# Designing a minibinder against a bacterial HPt domain-containing protein

The target is a bacterial HPt domain-containing protein.

Target sequence: MSFEGSTLVDWTAYHAARAELGSGFVRILGYFREDGVKSVAAIEAAMRANQAAALVIPAHTLKGEARQFGAEPLAMLAETIEMTARDCVERQDTPEHALQDVTRLRPLFEETLALLEREASPLVTQRRPTPPAAGGFGRRSGPTGY

Starting binder sequence: SLESLKRVLKNKQEDLELYKSSYEIYKEALDSGNGLDPRLGFISQDDLDFAEYRIKRSQEAIEFYKEKIKEAQ

Modelled complex:
Amino acid sequence: MSFEGSTLVDWTAYHAARAELGSGFVRILGYFREDGVKSVAAIEAAMRANQAAALVIPAHTLKGEARQFGAEPLAMLAETIEMTARDCVERQDTPEHALQDVTRLRPLFEETLALLEREASPLVTQRRPTPPAAGGFGRRSGPTGY
Amino acid sequence: SLESLKRVLKNKQEDLELYKSSYEIYKEALDSGNGLDPRLGFISQDDLDFAEYRIKRSQEAIEFYKEKIKEAQ
């Protein structure tokens, strides 16, 4: 199920937040990226592990942070996952009801984040996609290999 | 706007308390539960490290929003 139209970001809200935060805006957007990457991974892991309680905090975090930047479709999807998870926890049930929403989450998050970061970039209008260089992407490994 | 900044600040303060609670649960699971929590499942050291980092970032963001609110008054 696609979200309302082609508008993933309320750009009026986005630019109001940018103006309010001034020089700190890029740092706060970077925190959103970090949180979002972890939140999506944690939500997917919680679904694989059939653990509704593990969905709650990452979905809650993603909801609030997405709204801060005007990313309402992402915030609504995260909110639905959070509410389904809380209901499952209360009933001591597994989170199968969230599966459809969780499978949509990563593509929506990645598309949304790309739009937010593209707008924040001090880009010249001639920017073209370039292939990632082997050393141009940071690598971090943990026990699971990042 | 000032009202928008205040609303965001309030939300971040509430979230910080949630993040602190999560940190304590994760720490207890690792210190005395072999990384297992009966409701959350397996909790890794990476989970605890991120939770601690998120508290620090949240505190820094809260101070940043307080400064922006003061500037707007």

All structures here are computed, and each change in binding reflects how a structure prediction model rates the interface, not a measurement.

Design 1. Q: What do K12Y and Y53R do to the starting binder? A: They are expected to hurt binding. Tyr12 preserves the hydrogen bond from Lys12 to the target's Gln68. Tyr53, however, rests against and hydrogen-bonds to target Glu34, whereas Arg53 loses that hold and puts a positive charge near target Lys38. Repulsion plausibly adds to the cost. The starting binder remains the running best.

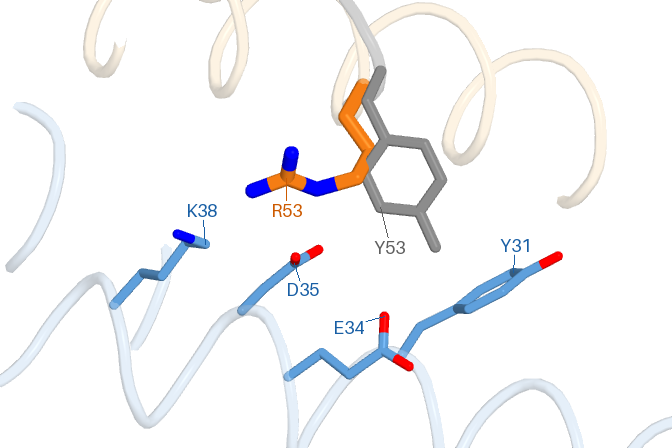
Y53R near target Glu34, Asp35 and Lys38, with the old side chain in gray, the new one in orange and target residues in blue. The close-ups each come from a single predicted structure, whose polar contacts are dashed; the discussion ignores those that don't recur across predictions.

Design 2. Q: How does the binder fare with S22K and R54K? A: This pair is expected to hurt badly. Lys22 leans on target Ile57, which Ser22 only grazes. Lys54 replaces a loosely engaged arginine and forms salt bridges with target Asp35 and Glu65, while binder Tyr53 also picks up Asp35. These apparent gains do not explain the result.

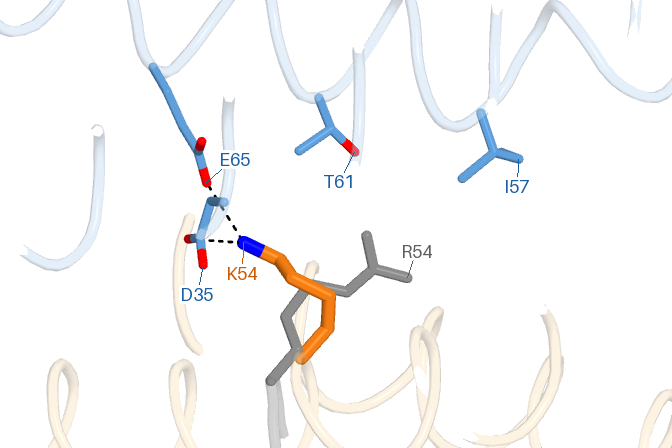
R54K beside target Asp35, Ile57, Thr61 and Glu65.

Design 3. Q: What happens with F50E and R57N, both in the binder's second helix? A: The mutations are expected to hurt considerably. Arg57 forms salt bridges with target Glu34 and Asp35 and a hydrogen bond to the backbone of target Tyr31. The shorter, neutral Asn57 keeps only the packing against Tyr31. Glu50 still meets target Lys38, but without an aromatic ring. Lost charge pairing and lost nonpolar surface could both contribute.

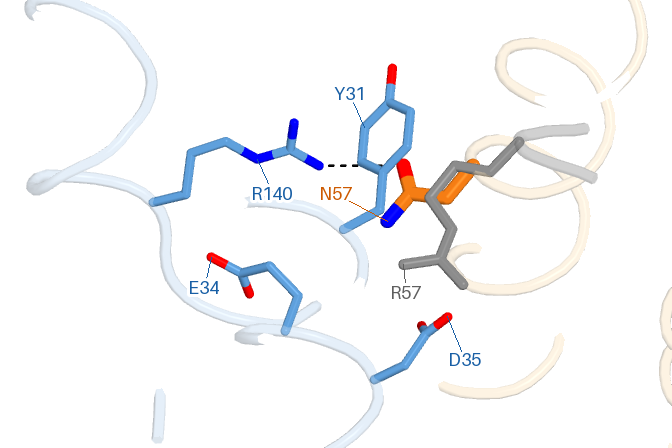
R57N with target Tyr31, Glu34 and Asp35.

Design 4. Q: What is the effect of Y19V with F50I? A: Together they are expected to hurt a great deal. Tyr19, in the binder's first helix, hydrogen-bonds to target Thr61, while Val19 finds no lasting contact. Ile50 lies against target Lys38, as Phe50 does. The smaller, branched side chains may fill the interface less well than the rings they replace.

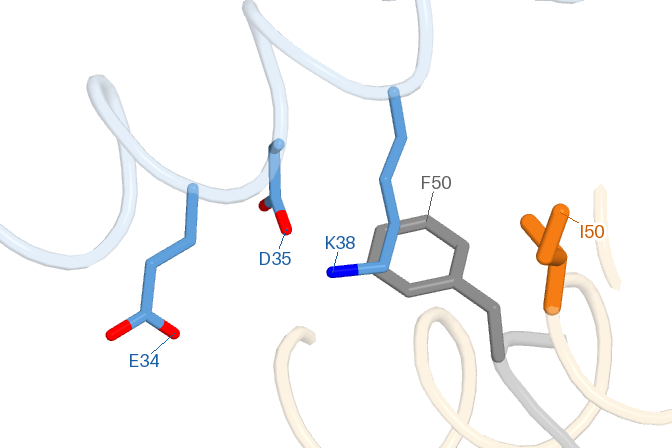
F50I next to target Glu34, Asp35 and Lys38.

Design 5. Q: What if the second helix carries R57F and F64W? A: That is expected to hurt severely. In the running best, Arg57 pairs with target Glu34 and Asp35, and Phe64 sits against target Leu21, Gly24 and Ile28. The variant cannot be placed reliably, so its contacts are unknown. Phenylalanine cannot form salt bridges and tryptophan might crowd its site, but these explanations are tentative.

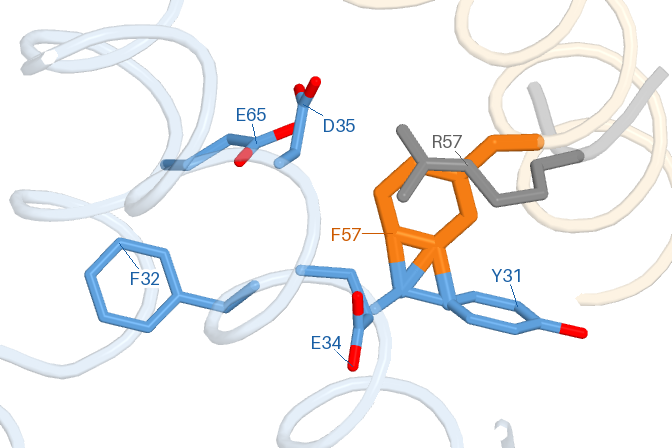
R57F with target Tyr31, Phe32, Glu34, Asp35 and Glu65.

Design 6. Q: How do V8A and Y65E compare with the running best? A: They are expected to hurt greatly. Val8 brushes target Gln68, while Tyr65 hydrogen-bonds to that residue and rests on target Leu21. The mutant's position on the target is too uncertain to read new contacts. One possible cost is putting a charge where a ring covers the nonpolar leucine.

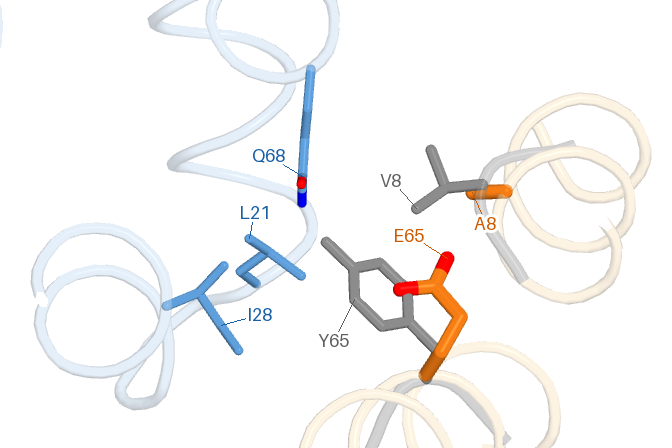
Y65E and V8A, with the variant laid onto the earlier design's pose, near target Leu21, Ile28 and Gln68.

Design 7. Q: What comes of S4R and K68A, near opposite ends of the binder chain? A: This pair is expected to help. Ser4 hardly reaches target Glu20, but Arg4 forms a salt bridge with it, lies along target Ala17 and Glu20, and hydrogen-bonds to the backbone of target Gln68. Ala68 gives up most of Lys68's contact with target Leu21, and binder Tyr53 moves its hydrogen bond from target Glu34 to Asp35. Arginine's reach and charge seem well suited here, though either mutation could contribute. Both enter the new running best.

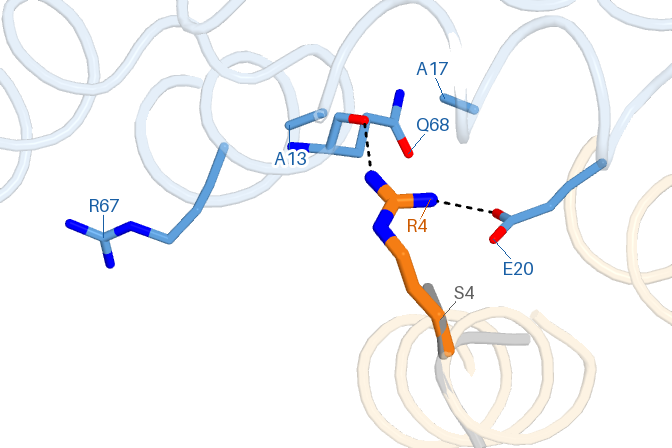
S4R among target Ala13, Ala17, Glu20, Arg67 and Gln68.

Design 8. Q: What follows when R4F and R54P are added? A: They are expected to hurt substantially. Phe4 still touches target Ala17 but loses arginine's salt bridge to target Glu20 and its backbone hydrogen bond. Arg54 rests on target Ile57 in the running best, whereas Pro54 only skims target Thr61. Proline lacks a backbone amide hydrogen and may also distort the second helix.

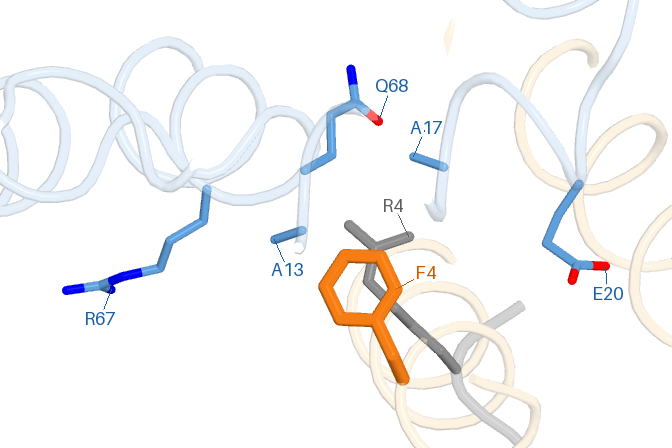
R4F beside target Ala17, Glu20 and Gln68.

Design 9. Q: How does the running best respond to S1K and D15Y? A: The mutations are expected to hurt markedly. Lys1 loses the backbone hydrogen bond linking Ser1 to target Glu20. Tyr15 trades aspartate's hydrogen bond to target His60 for packing against His60 and Gly64. Nearby, binder Leu18 loses target His60, and binder Tyr19 loses target Ile57 and Thr61, suggesting that the bulky ring displaces its neighbours.

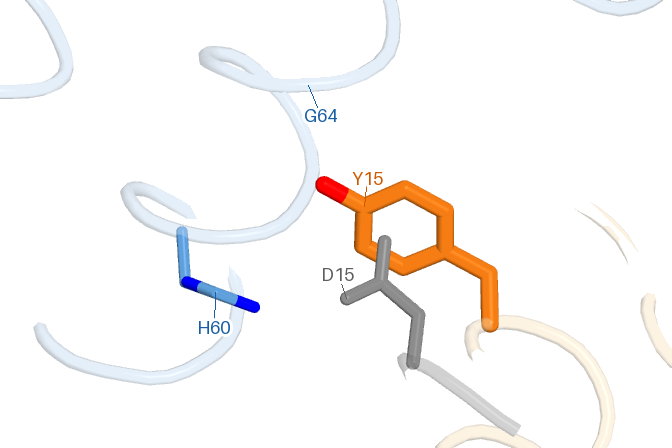
D15Y against target His60 and Gly64.

Design 10. Q: What about D15E together with Y53L? A: The combination is expected to hurt. Asp15 hydrogen-bonds to target His60, but the longer Glu15 ends up against target Glu65, where the negative charges probably repel. Leu53 holds no consistent contact, losing tyrosine's hydrogen bond to target Asp35 and its packing against Asp35 and Lys38. The binder also shifts on the target.

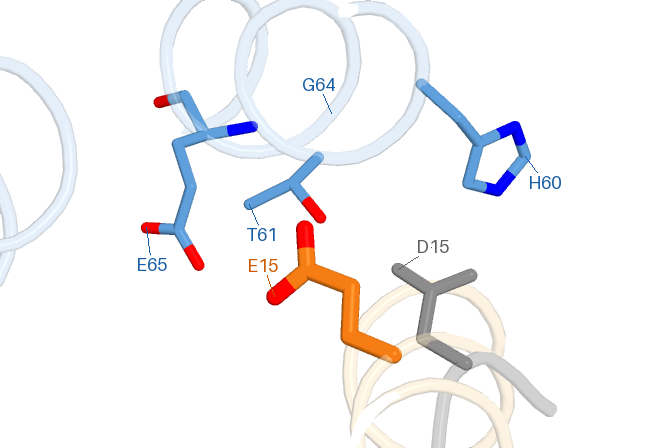
D15E with target His60, Thr61, Gly64 and Glu65.

Design 11. Q: Where do D15S and R57A leave the binder? A: They are expected to hurt it badly. Ser15 scarcely meets target His60, and aspartate's hydrogen bond is gone. Ala57 still touches target Tyr31 but loses the bond to its backbone and the salt bridges to target Glu34 and Asp35. As with Asn57, contact with Tyr31 alone appears insufficient, even though binder Arg54 now pairs with Asp35.

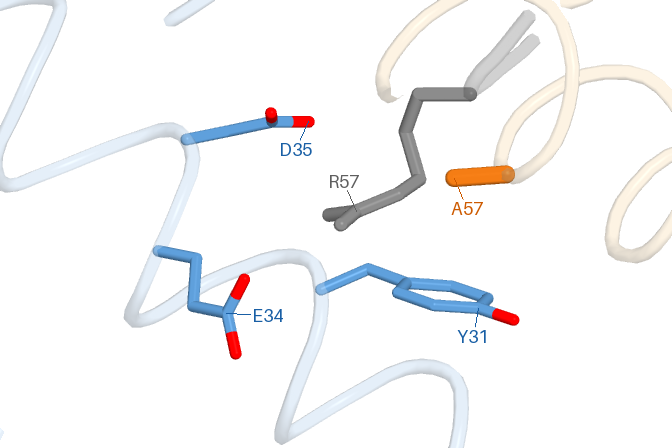
R57A near target Tyr31, Glu34 and Asp35.

Design 12. Q: What do R4H and the loop mutation R39W bring? A: They are expected to hurt heavily. His4 retains only a faint contact with target Glu20, without arginine's salt bridge or its hydrogen bond to the backbone of target Gln68. Trp39, like Arg39, stays at the fringe near target Val89. The contacts point toward position 4, though the paired mutations leave that unproven.

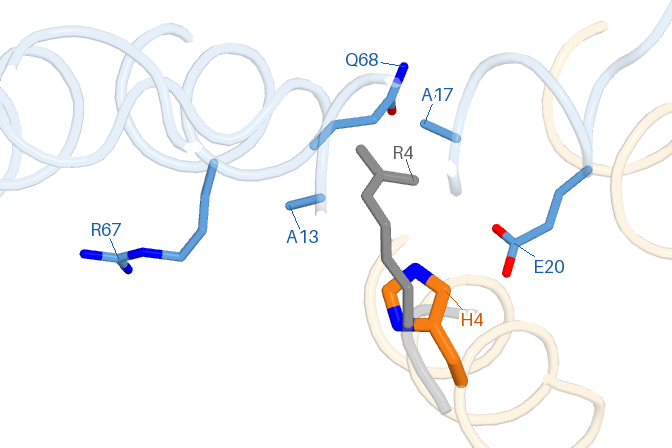
R4H alongside target Ala17, Glu20 and Gln68.

Design 13. Q: How do K12H and Y65M turn out? A: This pair is expected to hurt sharply. Lys12 and Tyr65 each hydrogen-bond to target Gln68, and neither replacement does. Met65 keeps contact with target Leu21 but loses target Ile28. Releasing Gln68 from both binder helices at once may loosen this end of the interface.

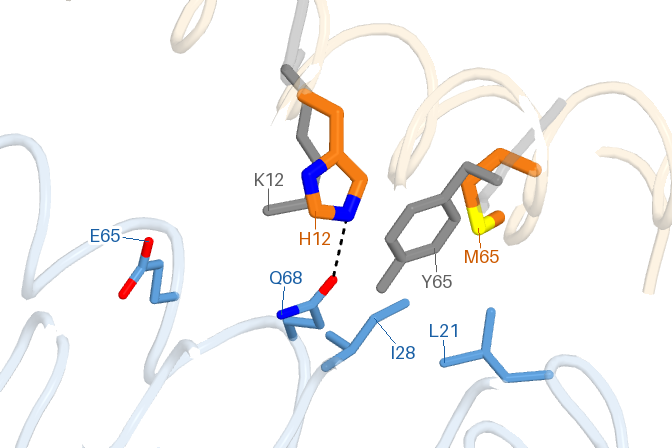
Y65M and K12H with target Leu21, Ile28, Glu65 and Gln68.

Design 14. Q: What happens when K12Y is paired with E28K? A: The pair is expected to help. Tyr12 keeps lysine's hydrogen bond to target Gln68 and adds packing against it. Binder Tyr19, Tyr26 and Phe50 gain contacts with target His60, Ile57 and Ser39, respectively. Binder position 28 makes no stable contact before or after, though it could act indirectly. In hindsight, Y53R looks the likelier liability in design 1. K12Y and E28K both join the running best.

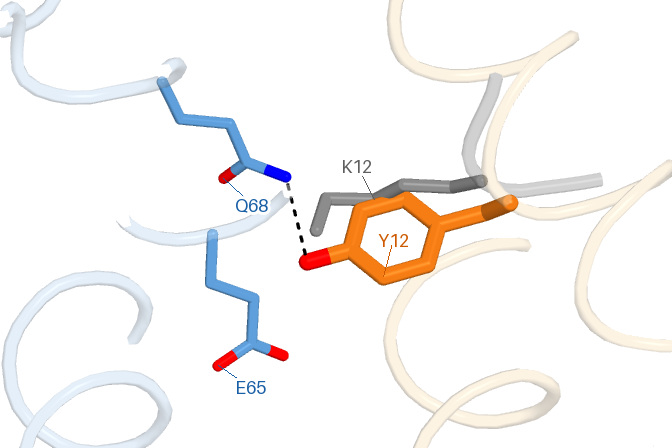
K12Y beside target Glu65 and Gln68.

Design 15. Q: What is the outcome of F50Y and E60I? A: They are expected to hurt. Phe50 nestles among target Lys38, Ser39, Ala42, Ile57 and Pro58, but Tyr50 keeps only Lys38, perhaps because its hydroxyl fits poorly in this largely nonpolar pocket. Ile60 meets target Tyr31 more fully than Glu60 does, while binder Asp15 switches its hydrogen bond from target His60 to Thr61. Neither mutation is kept.

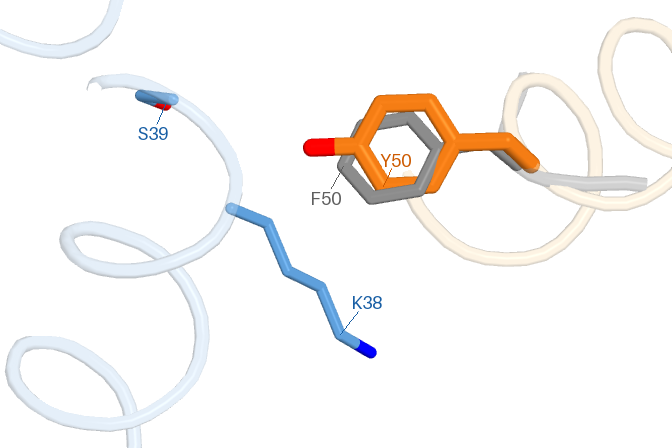
F50Y, with the old binder laid onto the new pose, near target Lys38 and Ser39.

Design 16. Q: What do V8I and L18W do in the first helix? A: They are expected to help. Ile8 settles against target Gln68, which Val8 only brushes. Leu18 contacts target His60, whereas Trp18 spreads across target Val56, Ile57, His60 and Arg86. Binder Tyr12 loses its packing against Gln68 but gains a hydrogen bond to target Glu65, and binder Tyr19 loses its bond to target Thr61. Broader coverage by the larger side chains probably outweighs the losses, and both mutations are kept.

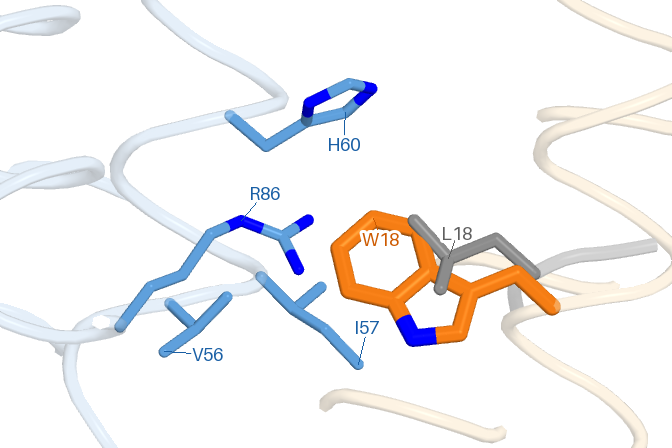
L18W against target Val56, Ile57, His60 and Arg86.

Design 16 is the best overall. It carries S4R, V8I, K12Y, L18W, E28K and K68A, which together are expected to help greatly relative to the start, and its interface is predicted with confidence.

Final binder sequence: SLERLKRILKNYQEDLEWYKSSYEIYKKALDSGNGLDPRLGFISQDDLDFAEYRIKRSQEAIEFYKEAIKEAQ

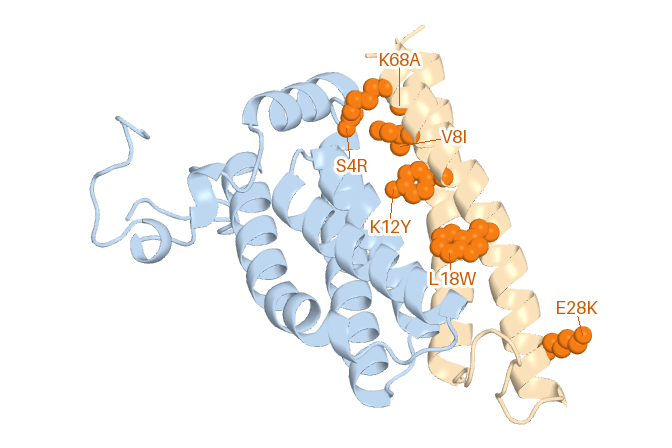
The whole final complex, with the target in pale blue, the binder in pale orange and side chains that differ from the start as orange spheres.

Q: What does this target want from a binder? A: Because the mutations come in pairs, preferences at single positions are inferences. On the binder's first helix, the predictions favor a long, positive Arg4 for target Glu20 and a short, acidic Asp15 for target His60. They also favor larger side chains in particular places: Ile8 against target Gln68, a hydrogen-bonding Tyr12 by target Glu65 and Gln68, and aromatic Trp18 and Tyr19 around target Ile57.

On the second helix, they favor a nonpolar Phe50 in the pocket by target Ala42 and Pro58, and Tyr53 across target Asp35 and Lys38. Binder Arg54 and Arg57 supply positive charge for the target's acidic Glu34, Asp35 and Glu65. The rings of binder Phe64 and Tyr65 cover the nonpolar patch at target Leu21 and Ile28, with Tyr65 also bonding to target Gln68.

The predictions argue against replacing the binder's arginines at 4, 54 and 57, putting proline in the second helix, enlarging Asp15, adding a hydroxyl to Phe50, trading interface rings for smaller side chains, or placing like charges beside target Lys38 or Glu65.